# Side-chain replacements in a nanobody against a bacterial DUF1330 protein

The starting design was a 126-residue nanobody (VHH), modelled with its CDR loops and neighbouring framework against helices and strands of a bacterial DUF1330 domain-containing protein. All structures and binding outcomes described here were predicted by computation, and none was measured.

Target sequence: MEAYFIISYDIVDFETFQNYPPAVLGILQQYGGELLVSDTDAVVIEGERKMMHAIIKFPSQEMAMECFNSEEYQAVRAFRVNSTKDNTVIMAKAFNPNA

Starting design: QVQLVESGGGLVQPGGSLRLSCAASGFDPEDFADIYMGWFRQAPGQGLEAVAAILIGFNIIYYADSVKGRFTISRDNSKNTLYLQMNSLRAEDTAVYYCAARAWTSSNPLTGKDYWGQGTLVTVSS

Co-folded model of the target and the binder:
Amino acid sequence: MEAYFIISYDIVDFETFQNYPPAVLGILQQYGGELLVSDTDAVVIEGERKMMHAIIKFPSQEMAMECFNSEEYQAVRAFRVNSTKDNTVIMAKAFNPNA
Amino acid sequence: QVQLVESGGGLVQPGGSLRLSCAASGFDPEDFADIYMGWFRQAPGQGLEAVAAILIGFNIIYYADSVKGRFTISRDNSKNTLYLQMNSLRAEDTAVYYCAARAWTSSNPLTGKDYWGQGTLVTVSS
Repeated sequence: MEAYFIISYDIVDFETFQNYPPAVLGILQQYGGELLVSDTDAVVIEGERKMMHAIIKFPSQEMAMECFNSEEYQAVRAFRVNSTKDNTVIMAKAFNPNA
Repeated sequence: QVQLVESGGGLVQPGGSLRLSCAASGFDPEDFADIYMGWFRQAPGQGLEAVAAILIGFNIIYYADSVKGRFTISRDNSKNTLYLQMNSLRAEDTAVYYCAARAWTSSNPLTGKDYWGQGTLVTVSS
């Protein structure tokens, strides 16, 4: 069953942050991750937004967590954590109405 | 060989507009699959500030809070040219503006290479 990382944050240190997207894309792909949304200009329909909104699809919850816990990802995670604030990183299951 | 050439700087009154251009050449497609291009500025006596940037392969666009809503970054894919449209200019926008790029390859994403233009002066004064 597919899983999704649903992500938002504000970027506060662009010089550090700029290292994160190029370093992380190949790692996501290695674990079957697909970047569905990477949007720094999301339209507010209701409520408040962050500077970045992203959604990453994985083939399973297991693959998503293997990616997050991987040595490769953990080595580059600091680029994001040290350059952003008010992070939300949550994993959600695919909606399956026939299950 | 990568070259970045800025143009469009000058003197403008508060509330005015300018459009900066950065012509990029010498990029090898194999070396620049994940090109990051942007504008940085340095006011007299200040540090270097990232103003606006776009990570082309990810469609990530960044604006500093101080320029959000007034400045717009854009790229003309056919001309390999980066633009910065600066509206509602204020005295505090006075600075030397640099076009910059940092390119990565998939084989070496942590060591990206930096490229800088020579800068173009923007002066906002009455």

Numbering is sequential along each chain and follows no antibody scheme. Binder Y36, A50, A53 and Y62 gathered around target F14, and Y62 also reached target I11 and M51. In CDR2, L55, F58 and I60 converged on target P21, while I61 made a backbone hydrogen bond to target T40. In CDR3, R102 met target Q18 and N19, and W104 lay against target Q18 and P22.

Each variant was made from, and compared with, the best design up to that point, termed the parent. Residues belong to the binder unless labelled as the target's.

## Y36S

In CDR1, Y36 rested against target F14. Computed binding went up when it became serine, and the variant became the parent. S36 only grazed target Q18, but CDR2 rearranged: L55 moved from target P21 to F17 and Q18, I56 took over target P22 from F58, and I60 left target P21. Removing the ring may have let the neighbouring loop settle more favorably.

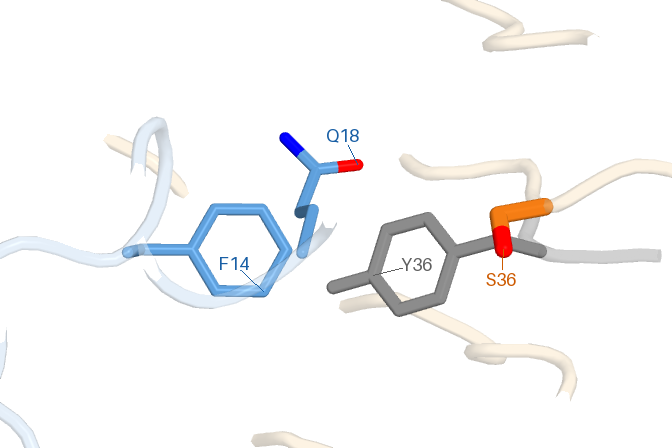
Y36S beside target F14 and Q18, with the old side chain in gray, the new one in orange and target residues in blue. Only one of the repeated predictions is pictured each time, with dashes for its possible hydrogen bonds; the text counts only contacts that most of the models share.

## T105G, N108D and K113R

None of these CDR3 residues had a persistent contact with the target. Together the replacements were predicted to be deleterious, and they were dropped. The new residues also stayed clear of the target, so the contacts did not explain the decline.

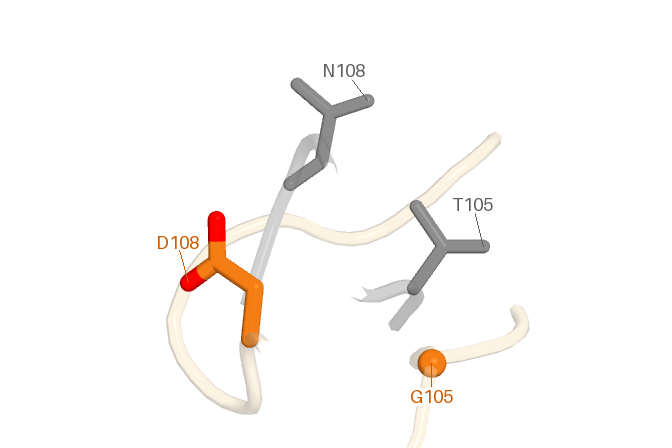
T105G and N108D, with no target residue near enough to draw.

## P109L

P109 in CDR3 did not steadily engage the target. The leucine variant was expected to be a weaker binder and was not kept. L109 merely brushed target A23, while T111 lost its packing against target F79, which may have been a poor exchange.

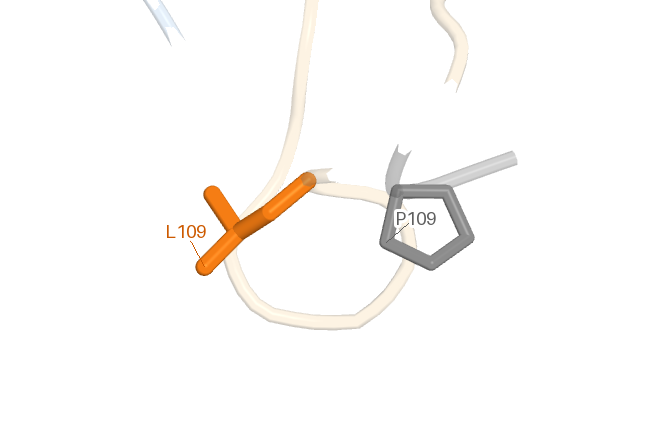
P109L, with no target residue within drawing range.

## D31T, I61T and P109L

The same leucine was combined with replacements at D31, which had no stable target contact, and I61, which made a backbone hydrogen bond to target T40. Computed binding rose sharply, and all three were carried forward.

The pose shifted, and L109 now packed against target P22. S36 gained a hydrogen bond to target Q18, and L55 and F58 returned to target P21 and P22, respectively. T61 kept the backbone bond, and T31 remained unengaged. Since leucine alone had been unfavorable, one or both threonines probably helped establish a pose in which it was useful.

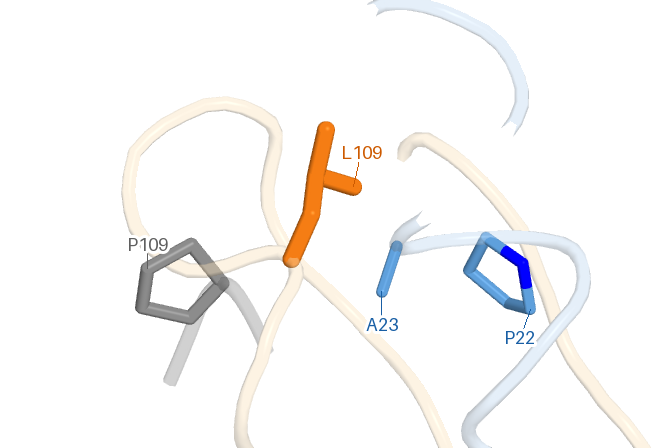
P109L near target P22 and A23, with the old binder superposed on the new pose.

## L109P

L109, which lay against target P22, was returned to proline with both threonines retained. This was predicted to destabilize the complex greatly, so leucine stayed. P109 made no lasting contact, and the interactions just gained by S36, L55 and F58 disappeared as A50 and L55 went back to target F14. The leucine therefore mattered in this background, apparently by supporting the shifted pose.

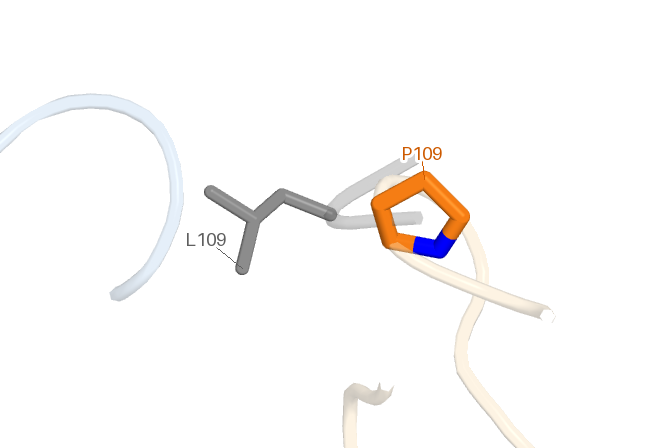
L109P, with the old binder superposed on the new pose and no target residue close enough to show.

## A53V, R102Y and L110I

A53 touched target F14, and L110 skimmed target A23, V76 and F79. R102 formed a salt bridge with target E15, hydrogen-bonded to that residue's backbone and to target N19, and leaned on target Q18. The variant was expected to be a much weaker binder and was discarded. It could not be placed reliably on the target. Branched valine may have crowded target F14, but no replacement was isolated.

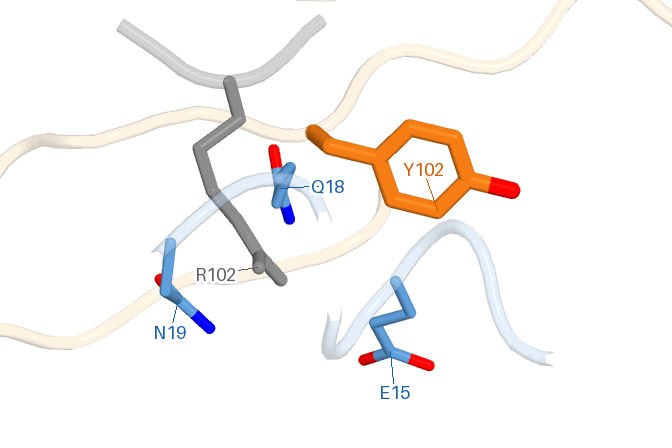
R102Y with target E15, Q18 and N19.

## F58R, I60Y and L109T

F58 covered target P21, P22, L25 and L35; I60 sat among target F17, P21, T40 and M52; and L109 met target P22. Computed binding fell steeply, and the parent was retained. No dependable binding mode emerged. A charge, a larger ring and a short polar side chain together probably suited this mostly nonpolar surface poorly.

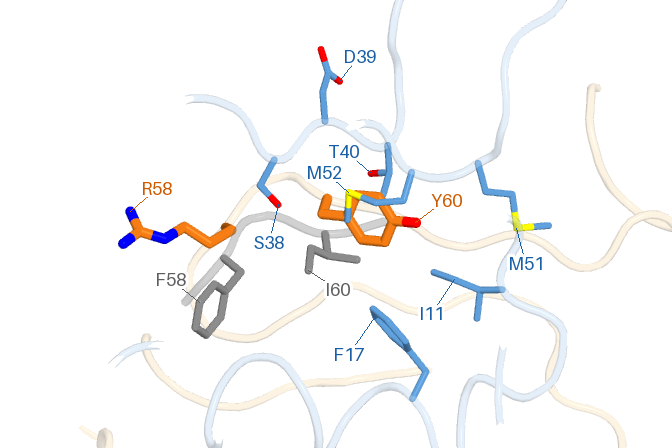
I60Y and F58R overlaid on the parent's pose, near target residues including F17, S38, T40 and M52.

## F58W, Y62H and R102L

This variant altered F58 on the patch around target P21, Y62 against target I11, F14 and M51, and R102 beside target E15, Q18 and N19. The set was predicted to be strongly deleterious and was rejected. Its orientation on the target was uncertain. Tryptophan may have been too large, or histidine too polar, although the individual effects could not be separated.

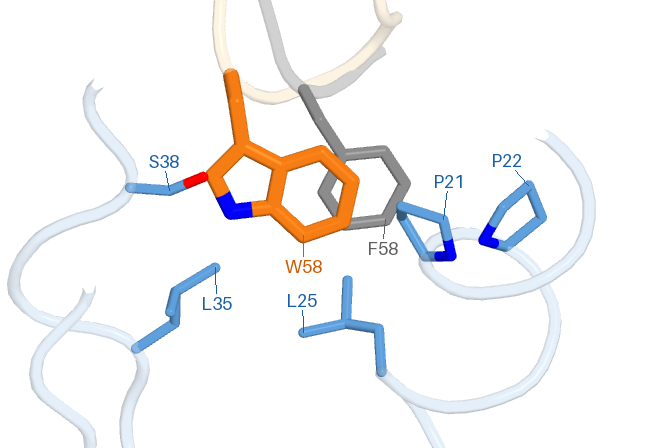
F58W overlaid on the parent's pose, with target P21, P22, L25, L35 and S38.

## S36N, L55Y and R102E

S36 hydrogen-bonded to target Q18, L55 contacted target P21 and P22, and R102 paired with target E15. A large drop in computed binding followed, leaving the parent in place. Without a trustworthy pose, the cause remained conjectural: larger side chains at 36 and 55 could have crowded the helix, and glutamate could have repelled target E15.

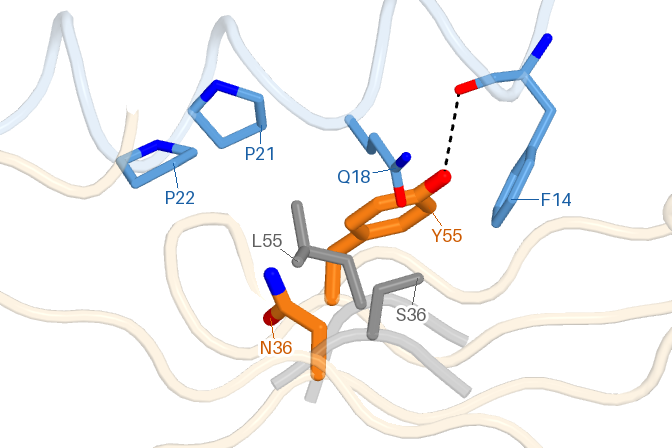
L55Y and S36N with target F14, Q18, P21 and P22.

## L55M, F58T and I60T

L55, F58 and I60 jointly surrounded target P21 and its nonpolar neighbours. Their replacement was predicted to destabilize the complex severely and was not adopted. No well-defined interface remained. The threonines plausibly offered too little hydrophobic surface, though methionine may also have contributed.

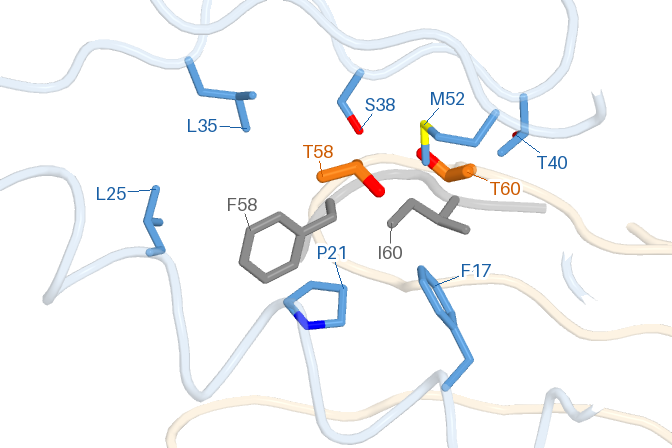
F58T and I60T overlaid on the parent's pose, near target residues including F17, P21, L25 and M52.

## L109F

L109, in contact with target P22, was changed to phenylalanine alone. Computed binding went far down, and leucine was kept. F109 made only glancing contact with target A23 and did not reproduce the packing on target P22. Hydrophobicity was evidently insufficient here, and the flat, rigid ring probably fitted less well than an aliphatic chain.

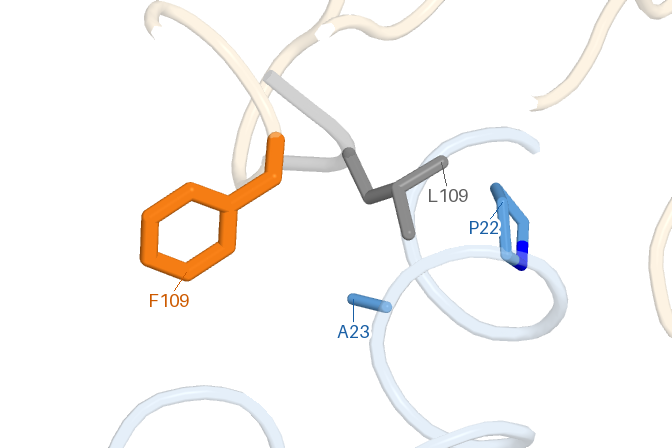
L109F with target P22 and A23.

## L110Y

L110 lightly touched target A23, V76 and F79. Tyrosine at this position was predicted to be highly deleterious and was set aside. Y110 did pack against target V76 and F79, and D34, L55 and F58 found new contacts. However, S36 lost its hydrogen bond to target Q18, L55 left target P21, and F58 left target P22. Extra packing at the edge seemed to have disturbed the centre, removing the same interactions as L109P had.

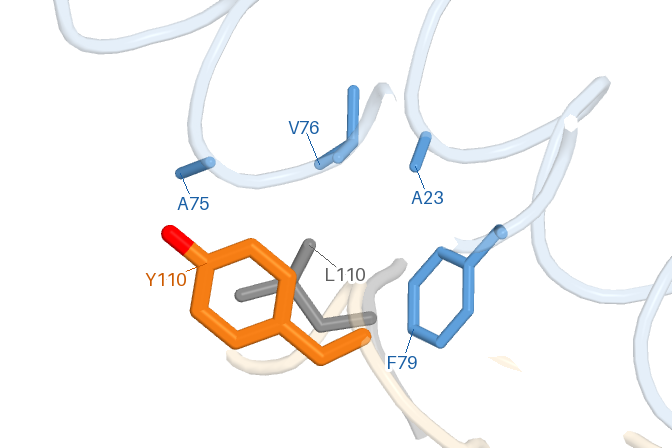
L110Y with target A23, A75, V76 and F79.

## A53S, L55G and F58G

A53 lay against target F14, while L55 and F58 covered target P21 and P22. The variant was expected to bind far more weakly and was not pursued. No reliable pose was found. The glycines removed much of CDR2's nonpolar surface and may also have loosened the loop, while the serine's share was unknown.

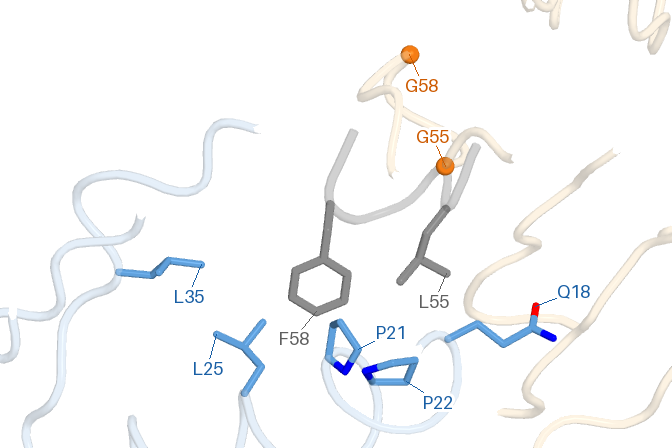
F58G and L55G overlaid on the parent's pose, with target Q18, P21, P22, L25 and L35.

## A33T, D34Y and G112S

D34 in CDR1 just reached target P22, whereas A33 and G112 had no consistent target contact. The combination was predicted to be beneficial and became the parent.

Y34 packed against target P22, which L109 no longer did. S112 grazed target N19, T33 remained unengaged, and framework K68 came near the like-charged target R49. Aromatic rings stack well on proline, making Y34 a plausible source of the gain, although it was not tested alone.

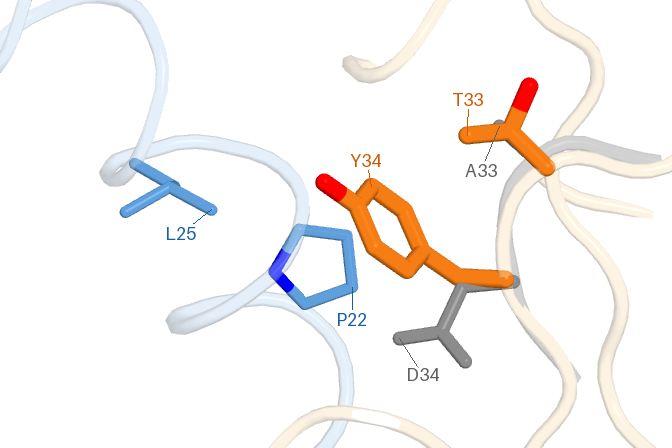
D34Y and A33T with target P22 and L25.

## Y34I, F58M and Y62V

Y34 rested on target P22, and Y62 on target I11, F14 and M51. F58 contacted target P21, P22 and L25 and made a backbone hydrogen bond to target S38. With all three replaced, computed binding dropped heavily, and the parent stood. The variant had no credible placement. Because the new side chains were still hydrophobic, the size or shape of at least one ring probably mattered.

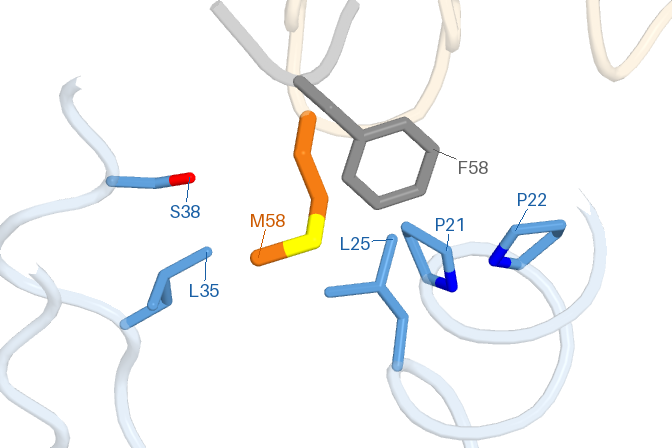
F58M with target P21, P22, L25, L35 and S38.

## T33A

T33, which had no regular partner on the target, was reverted to alanine. The replacement was predicted to be neutral, and the parent kept its threonine. A33 likewise made no steady contact, and K68 moved away from target R49. The earlier gain thus probably came from D34Y, G112S or both.

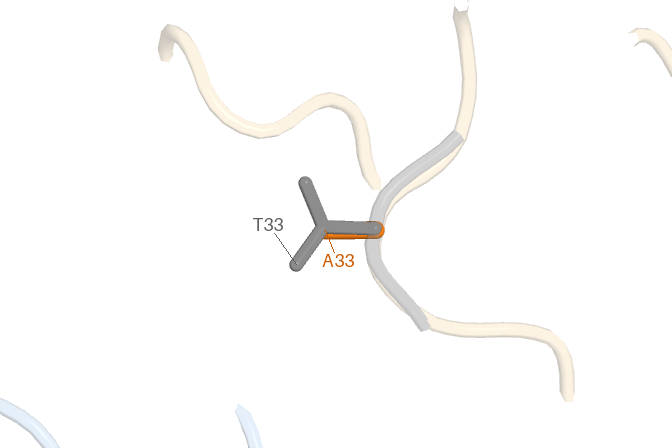
T33A, with no target residue close enough to appear.

## R102S

R102 held its salt bridge to target E15, along with its hydrogen bonds and its packing against target Q18. Computed binding was essentially unchanged with serine, and arginine was retained. S102 hydrogen-bonded to target Q18, and the like-charge approaches of K68 to target R49 and D114 to target E15 vanished. Either these changes offset the loss, or the arginine contributed less than its contacts suggested.

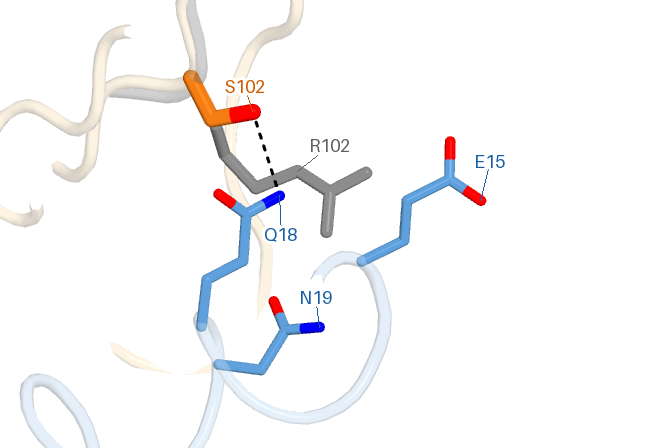
R102S with target E15, Q18 and N19.

## I60Q, R102Y and L110F

I60 nestled among target F17, P21, T40 and M52; R102 engaged target E15, Q18 and N19; and L110 rested on target A23. The variant was expected to be a far weaker binder and was dropped.

Q60 hydrogen-bonded to target S38 and kept target T40 and M52, but lost target F17 and P21. Y102 hydrogen-bonded to target E15 and lay on target Q18, F110 extended to target V76, and Y62 lost target M51. The new polar contacts may not have repaid the lost hydrophobic packing. A ring at 110 may also have hurt, as it had in L110Y.

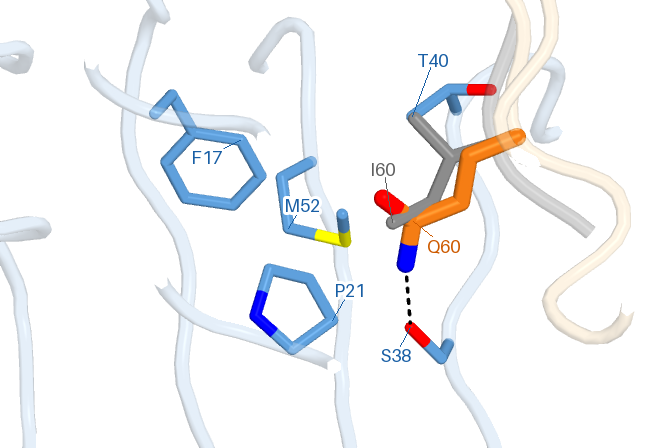
I60Q with target F17, P21, S38, T40 and M52.

## F58L, W104Q and L110V

F58 spanned target P21, P22 and L25; W104 covered target Q18, N19 and P22; and L110 touched target A23. These replacements were predicted to destabilize the complex markedly and were not kept. L58 preserved its packing partners but lost the backbone bond to target S38, while Q104 and V110 made no sustained contact. I60 also left target F17, and R102 lost its bond to target N19. New contacts from L55 and T61 apparently did not compensate. Loss of the broad indole was a likely contributor, though not an isolated one.

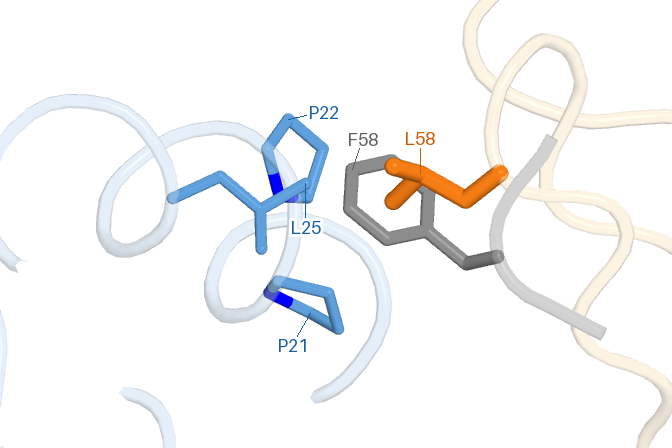
F58L with target P21, P22 and L25.

## The final design

The best design arose from the A33T, D34Y and G112S variant and also carried D31T, Y36S, I61T and P109L. It was expected to be a far stronger binder than the starting design, and its interface was predicted with confidence.

Final design: QVQLVESGGGLVQPGGSLRLSCAASGFDPETFTYISMGWFRQAPGQGLEAVAAILIGFNITYYADSVKGRFTISRDNSKNTLYLQMNSLRAEDTAVYYCAARAWTSSNLLTSKDYWGQGTLVTVSS

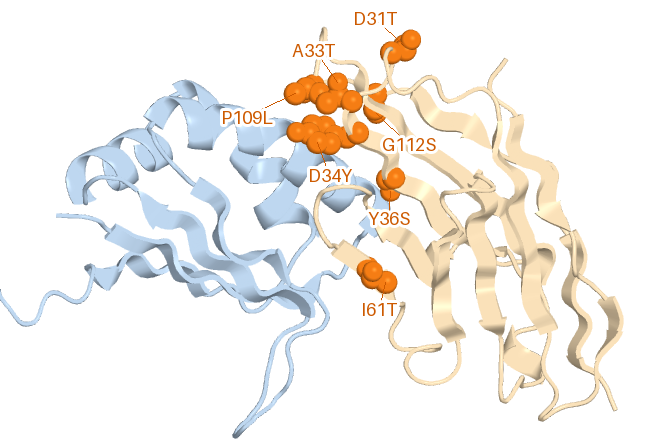
The whole final complex, with the target in pale blue, the binder in pale orange and side chains that differ from the start as orange spheres.

## What the predictions favored

The predictions favored a hydrophobic CDR2, with L55, F58 and I60 around target P21, and a small A53 and aromatic Y62 at target F14. The rings of Y34 and W104 met target P22. Support for these positions came from contacts and combined replacements, so their individual requirements remained uncertain. Backbone hydrogen bonds joined CDR2 to target S38 and T40.

Single replacements gave clearer preferences. Position 36 favored a small serine over tyrosine, and that serine ultimately hydrogen-bonded to target Q18. Position 109 favored leucine over proline or phenylalanine once T31 and T61 were present, and position 110 favored leucine over tyrosine. Position 33 accepted alanine or threonine, and position 102 accepted serine despite losing a salt bridge.

The predictions disfavored combinations that put charged, polar or very small side chains into the hydrophobic CDR2 patch or removed interface rings. They also disfavored aromatic bulk at 109 and 110, even where it added contacts at the edge. Against this target, they pointed toward preserving close-fitting nonpolar cover over its F14, P21 and P22.